# Substitutions in a minibinder against citrate-binding protein

A strand phenylalanine, with glutamines, arginines and a tyrosine nearby, marked the site on citrate-binding protein from Hevea brasiliensis. A 63-residue minibinder met it mainly through its second helix. All structures were computed, and computation, not measurement, decided whether a substitution strengthened, weakened or preserved binding.

Target sequence: DPTDGFTEVPLTEDNFVIQKPYDKPLNDRYSYKNGIRRLWVYENDKPFKVGSPTRPRTEIRIKGHDYSSGVWQFEGQVHVPEGTSGVTVMQVFGAVNKATALQLRVYNGDLKSYKSNSVATDIYNKWLRVNVIHKVGKGEITVFINGQQKLVVNDDGPAEHYFKCGVYAAPDGSSNYMESRWKNIKLYKSDNK

Starting binder: NLEELEEERDIVRAMLRTIQGMQKEAKERGSSDEIQGTLEYIFDFLMDVLQDLELRIDDEEHK

A model of the two together, with the target as the first chain:
Amino acid sequence: DPTDGFTEVPLTEDNFVIQKPYDKPLNDRYSYKNGIRRLWVYENDKPFKVGSPTRPRTEIRIKGHDYSSGVWQFEGQVHVPEGTSGVTVMQVFGAVNKATALQLRVYNGDLKSYKSNSVATDIYNKWLRVNVIHKVGKGEITVFINGQQKLVVNDDGPAEHYFKCGVYAAPDGSSNYMESRWKNIKLYKSDNK
Amino acid sequence: NLEELEEERDIVRAMLRTIQGMQKEAKERGSSDEIQGTLEYIFDFLMDVLQDLELRIDDEEHK
Repeated sequence: DPTDGFTEVPLTEDNFVIQKPYDKPLNDRYSYKNGIRRLWVYENDKPFKVGSPTRPRTEIRIKGHDYSSGVWQFEGQVHVPEGTSGVTVMQVFGAVNKATALQLRVYNGDLKSYKSNSVATDIYNKWLRVNVIHKVGKGEITVFINGQQKLVVNDDGPAEHYFKCGVYAAPDGSSNYMESRWKNIKLYKSDNK
Repeated sequence: NLEELEEERDIVRAMLRTIQGMQKEAKERGSSDEIQGTLEYIFDFLMDVLQDLELRIDDEEHK
């Protein structure tokens, strides 16, 4: 199991900071009911910050545990409804060279690393367990889907990193409506290298 | 086009490195919470711009 040898880092609601279209109240794009966090945007929504040229998002930024060393793990279960496409649902953020070390994007029911490496297919309308291990000392990120290793990539060099999940519209090819649902979001840390 | 996006990325990277230097100096000098918060806001803004540029570059490379 990908969590073997890891210690859970407790999270409270203070750690779940929502980035959303600047002109919308939180509950217009986010809900948390019965243990499930629903995050959604429309392609014509405003960006997160006033004046930004960026695409719309509603994302959880996991705050309070940014890291630049060690071995860290994100875990969560994601459900993407059919019709959502052209969207990032999970990221390892923070590298001034490329901004991100990993993006998991959904295109037509396929989960990919950016637009290239497939990590899962036929993902719509079911829960997937996602585990992402970042071994900073090795510059290595490993992605597990349903407990199975699917991808190993190199990160983009030293930086302060954090995890994000939700929906962030891609520049081209985004569906009109984009949604992801997340439950059982956990953070883990290991001193093993 | 790809070349133009890559040039914009270089400019944003340079801005980010400058802001990081300002954040380090502000922290070391004990600047006010307002100044440090403003620098953090600018850094986060530019990181989002960089992310968007990287997404667009990735899309161009996969056309």

Each mutant was compared with the parent sequence, the best design up to that point. Substituted positions lay on binder helix 2 unless noted.

## p.Gln51Asn/p.Asp58Tyr

If tested, p.Gln51Asn/p.Asp58Tyr was expected to come out about level with the parent sequence, which was retained. The shorter Asn51 still touched target Phe93 but hydrogen-bonded to Thr100 instead of Gln91. Tyr58 traded a salt bridge with target Arg105 for packing against Tyr114, so gains and losses may have balanced.

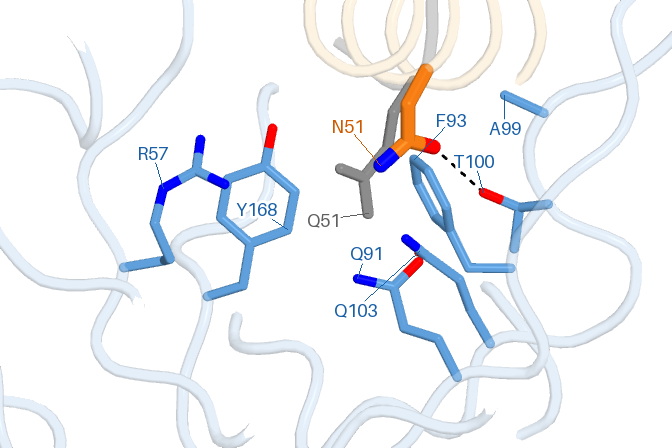
Substitution p.Gln51Asn, with the old side chain gray, the new one orange, and target residues including Gln91, Phe93 and Thr100 blue. The close-ups each come from a single predicted structure, whose polar contacts are dashed; the discussion ignores those that don't recur across predictions.

## p.Gln20Leu/p.Arg56Leu

The pair p.Gln20Leu/p.Arg56Leu probably impaired binding, by prediction. Position 20, on helix 1, still grazed target Val96, and position 56 still met target Pro171. These unchanged contacts explained little, although binder Gln51 lost target Gln91 and Phe93.

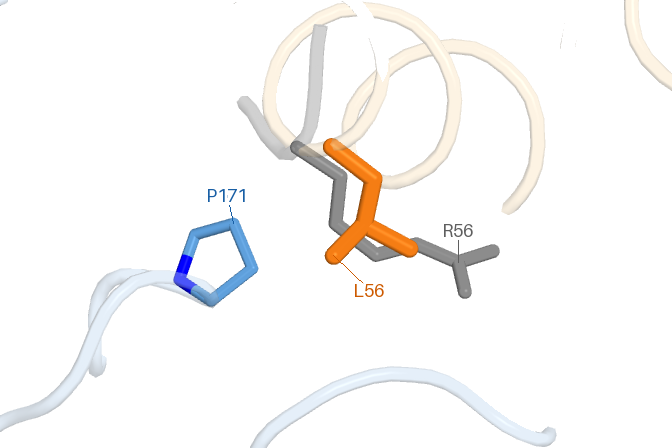
Substitution p.Arg56Leu beside target Pro171.

## p.Arg9His/p.Asp52Asn

The computed effect of p.Arg9His/p.Asp52Asn on binding was unfavorable. His9, on helix 1, brushed target Asn97, whose backbone lost its hydrogen bond with binder Arg13. Asn52 only skimmed target Thr54, where aspartate had packed. Removing a negative charge near target Arg55 may have contributed.

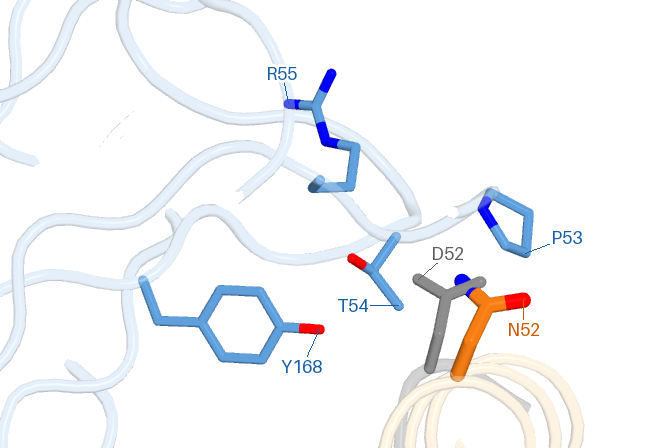
Substitution p.Asp52Asn with target Pro53, Thr54 and Arg55.

## p.Arg13Asn/p.Met47Phe

Applied to this binder, p.Arg13Asn/p.Met47Phe yielded far looser predicted binding. The complex could not be modelled reliably. Previously, Arg13 on helix 1 had bonded to the backbone of target Asn97, and Met47 had lain against target Phe93, Gly94 and Ala99. A rigid ring might not fit where flexible methionine did, but neither substitution was examined alone.

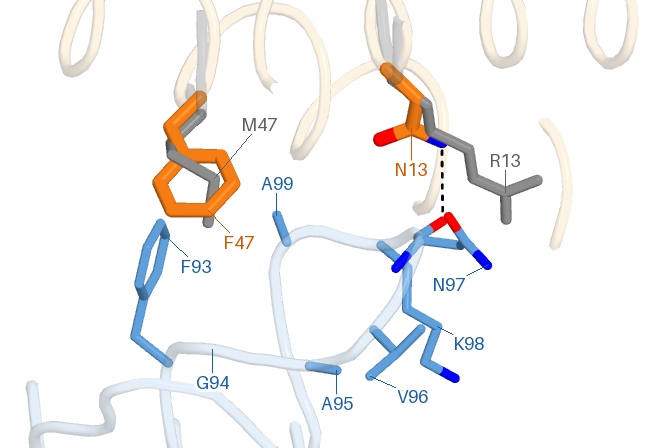
Substitutions p.Arg13Asn/p.Met47Phe with target Phe93, Gly94, Asn97 and Ala99.

## p.Asp44Glu/p.Asp52Glu

With p.Asp44Glu/p.Asp52Glu applied, predicted binding was enhanced, and this mutant became the parent sequence. Glu44 turned a marginal contact with target Lys49 into a salt bridge. Glu52 kept target Thr54 and added hydrogen bonds to Tyr168 and the Arg55 backbone. An extra methylene apparently extended each acid's reach without altering its charge.

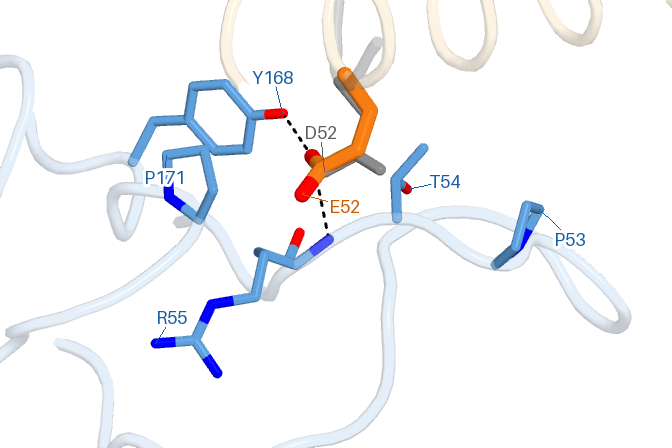
Substitution p.Asp52Glu with target Thr54, Arg55 and Tyr168.

## p.Gln51Asp/p.Asp58Tyr/p.Glu61Leu

In a test, p.Gln51Asp/p.Asp58Tyr/p.Glu61Leu was expected to fall far behind the parent sequence. No dependable bound arrangement emerged. Asp58 and Glu61 had made little or no target contact, whereas Gln51 had bonded to target Gln91 and packed against Phe93. Burying a charge there, away from water, was a plausible cause.

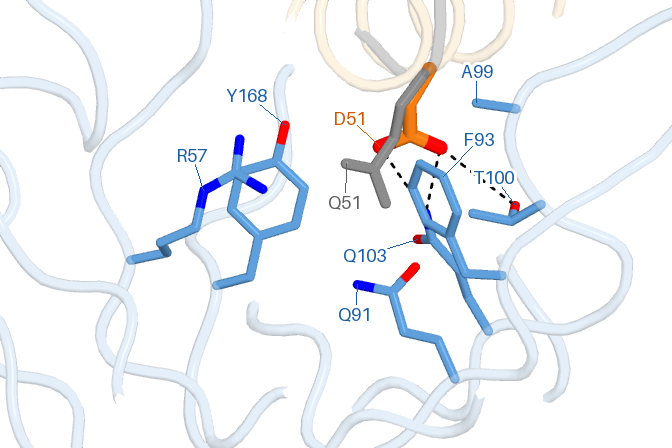
Substitution p.Gln51Asp with target Gln91, Phe93 and Tyr168.

## p.Glu52Asp/p.Leu55Ala

The pair p.Glu52Asp/p.Leu55Ala probably made little difference to binding, as modelled, and was not kept. Asp52 exchanged the glutamate's hydrogen bonds for a salt bridge with target Arg55. Ala55 retained target Pro171 but lost Gln103, Tyr114 and Tyr168, suggesting that leucine's bulk was dispensable or its loss offset.

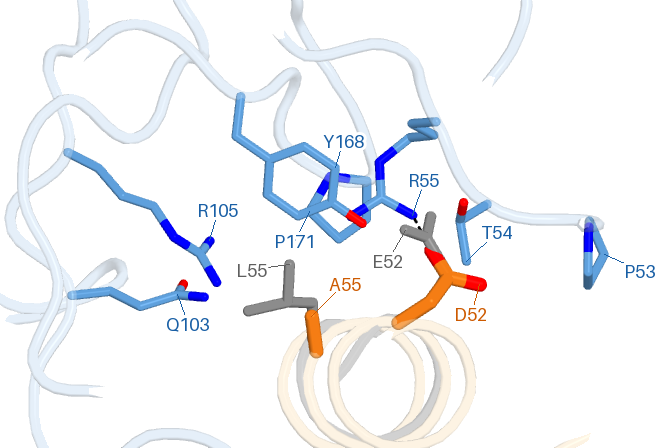
Substitutions p.Glu52Asp/p.Leu55Ala with target Arg55, Gln103 and Pro171.

## p.Phe43Trp/p.Phe45Met

For p.Phe43Trp/p.Phe45Met, the predicted effect on binding was strongly unfavorable. Trp43, though larger, lost phenylalanine's contact with target Val96. Met45 kept target Lys49 and Ser52 but not Gly51. The original rings may have matched these loops better in shape.

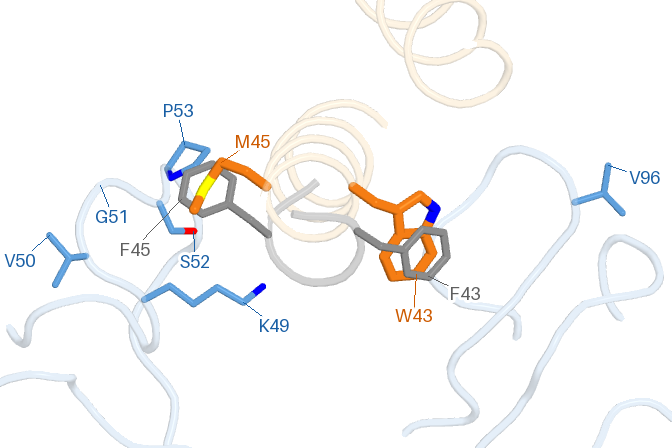
Substitutions p.Phe43Trp/p.Phe45Met with target Lys49, Gly51, Ser52 and Val96.

## p.Arg17Tyr/p.Asp58Tyr

Introducing p.Arg17Tyr/p.Asp58Tyr yielded a binder predicted to roughly equal the parent sequence, which stayed. Both tyrosines replaced glancing contacts: Tyr17, on helix 1, rested on target Val96, while Tyr58 met target Tyr114 and hydrogen-bonded to Ser116. Binder Asp59 lost its salt bridge with target Lys115, perhaps cancelling the gains.

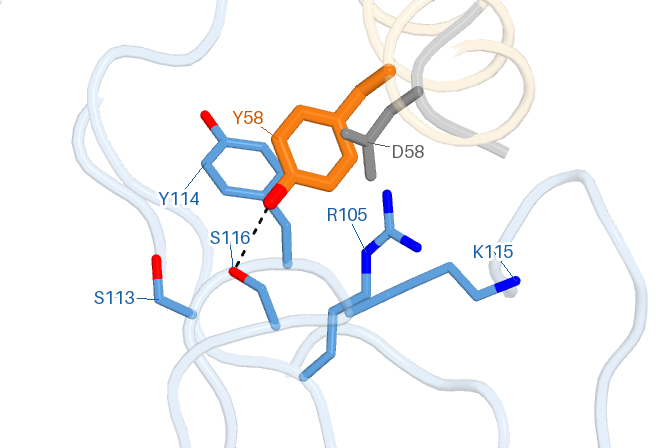
Substitution p.Asp58Tyr with target Tyr114, Lys115 and Ser116.

## p.Gln51Asn/p.Leu55Asn

With p.Gln51Asn/p.Leu55Asn in place, computed binding was slightly enhanced, and both were carried forward. Asn51 kept the hydrogen bond to target Gln91 and added one to Gln103. Where leucine had only packed, Asn55 bonded to target Gln103 and Arg105. Amides both donate and accept hydrogen bonds, which seemed to suit these polar strand residues. Binder Asp48, however, lost its salt bridge with target Arg57.

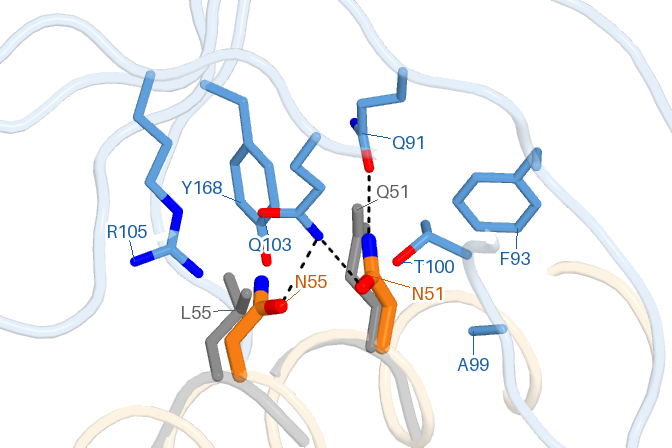
Substitutions p.Gln51Asn/p.Leu55Asn with target Gln91, Gln103 and Arg105.

## p.Glu52Asp/p.Asn55Asp

If tested, p.Glu52Asp/p.Asn55Asp was expected to trail the parent sequence. Both aspartates formed salt bridges with target Arg55, and Asp55 another with target Arg105. Yet position 52 lost its hydrogen bonds, binder Asn51 lost its bond to target Gln91, and binder Arg56 lay near the like-charged target Arg55. The new ion pairs apparently did not cover these costs.

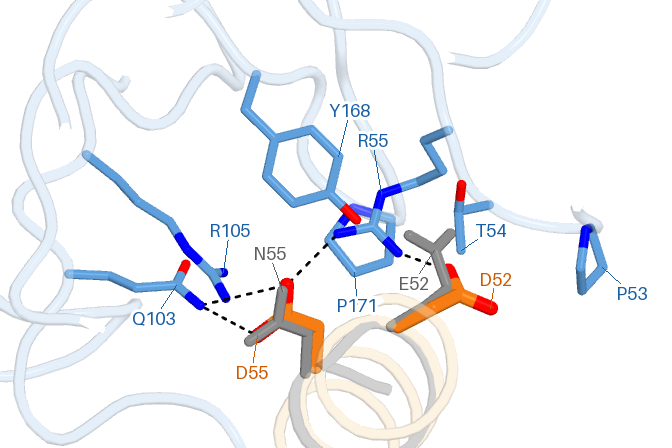
Substitutions p.Glu52Asp/p.Asn55Asp with target Arg55, Gln103 and Arg105.

## p.Glu52Asp/p.Asn55Leu/p.His62Asn

The combination p.Glu52Asp/p.Asn55Leu/p.His62Asn was predicted to impair binding severely. Asp52 retained only target Thr54, and Leu55 pressed against target Gln103 and Arg105 without hydrogen bonding. Asn62 gave up a faint contact with target Ser116. Losing polar bonds at both 52 and 55 was the likeliest explanation.

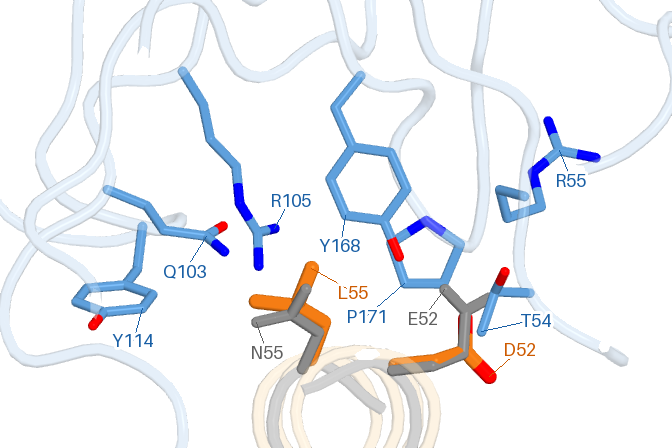
Substitutions p.Glu52Asp/p.Asn55Leu with target Thr54, Gln103 and Arg105.

## p.Arg17Tyr/p.Val49Ile/p.Asn55Leu

The modelled effect of p.Arg17Tyr/p.Val49Ile/p.Asn55Leu on binding was unfavorable. Tyr17 settled against target Val96, and Ile49 touched target Pro53 as valine had. Leu55 again forfeited asparagine's hydrogen bonds, while binder Asn51 lost its own to target Gln91 and Gln103. The two asparagines, one helical turn apart, may have supported each other.

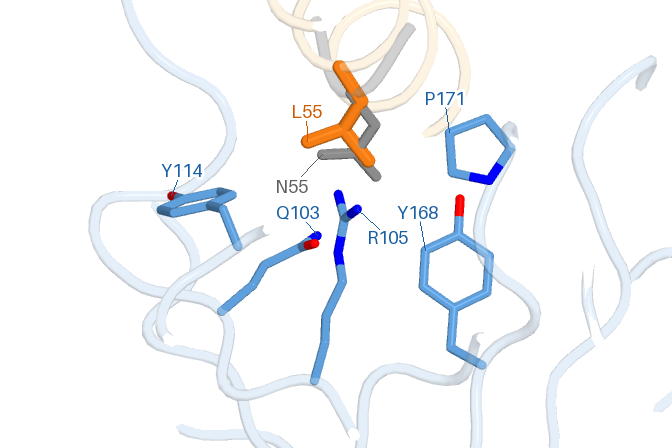
Substitution p.Asn55Leu with target Gln103, Arg105 and Tyr114.

## p.Arg17Ile/p.Glu44Ser/p.Asn51Tyr

Applied to the parent sequence, p.Arg17Ile/p.Glu44Ser/p.Asn51Tyr yielded a much looser predicted binder. Ile17 lost arginine's light contacts, while Ser44 gained a hydrogen bond to target Lys49. Tyr51 packed more widely but no longer bonded to target Gln103. Its bulk may have shifted the helix, since binder Tyr41 and Phe45 both parted from target Lys49.

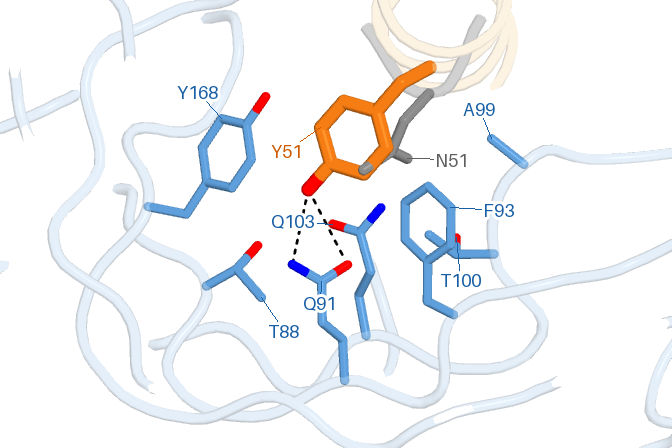
Substitution p.Asn51Tyr with target Gln91, Phe93 and Gln103.

## p.Arg17His/p.Asn51Asp

With p.Arg17His/p.Asn51Asp applied, predicted binding was greatly reduced. His17 gained a hydrogen bond to target Asn97. Asp51 kept target Gln103 but left Gln91 and Phe93, bonding instead to Tyr168, which lost its bond with binder Glu52. Unlike an amide, a carboxylate cannot donate hydrogen bonds, and it again seemed ill suited here.

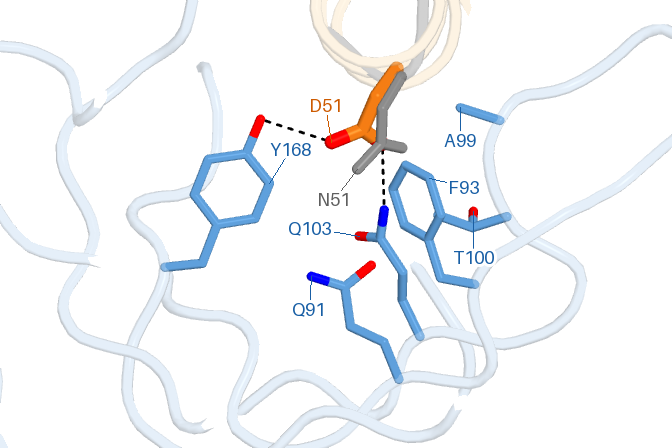
Substitution p.Asn51Asp with target Gln91, Gln103 and Tyr168.

## p.Glu52Asp/p.Arg56Glu/p.Asp58Tyr

If tested, p.Glu52Asp/p.Arg56Glu/p.Asp58Tyr was expected to come out ahead of the parent sequence, and it was adopted. Asp52 preserved the glutamate's hydrogen bonds, and both it and Glu56 gained salt bridges with target Arg55. Tyr58 packed against target Tyr114, which aspartate had scarcely reached, and bonded to the Lys115 backbone. Neither p.Glu52Asp nor p.Asp58Tyr had featured in an earlier improvement, so reversing the charge at 56 may have mattered, although no mutant isolated it.

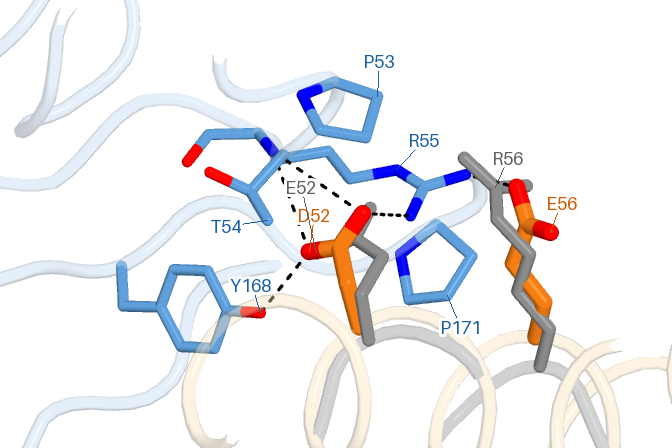
Substitutions p.Glu52Asp/p.Arg56Glu with target Arg55, Tyr168 and Pro171.

## The resulting binder and the target's preferences

The best design, predicted to bind far better than the start, carried p.Asp44Glu/p.Gln51Asn/p.Leu55Asn/p.Arg56Glu/p.Asp58Tyr, with position 52 back at aspartate.

Final binder: NLEELEEERDIVRAMLRTIQGMQKEAKERGSSDEIQGTLEYIFEFLMDVLNDLENEIYDEEHK

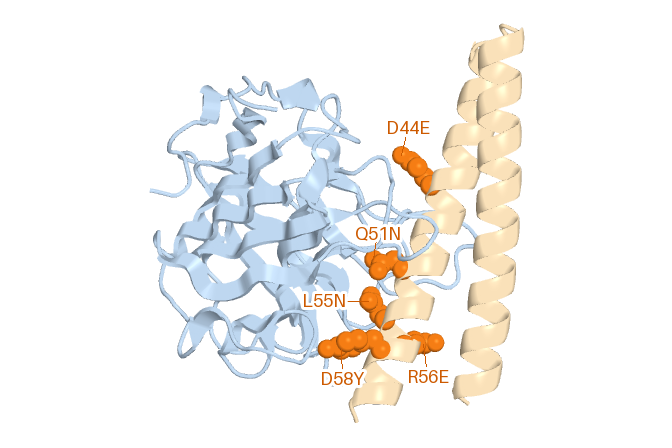
The whole final complex, with the target pale blue, the binder pale orange, and side chains differing from the start as orange spheres.

The predictions favored keeping the binder's hydrophobic contacts: Phe43 against target Val96, Phe45 along the target's Lys49 loop, and Met47 against target Phe93. They favored small amides at binder positions 51 and 55, facing target Gln91, Gln103 and Arg105. Acids suited the basic residues, with binder position 44 facing target Lys49, positions 52 and 56 facing target Arg55, and position 59 facing target Arg105. Binder Arg13 held the backbone of target Asn97, and tyrosine at 58 was accommodated against target Tyr114.

Because substitutions always came in groups, individual blame remained uncertain. The predictions nonetheless argued against aspartate or tyrosine at binder position 51, a return to leucine at 55, and acids at both 52 and 55 while 56 remained arginine. They also disfavored the mutants that placed bulkier side chains at 43 or 47.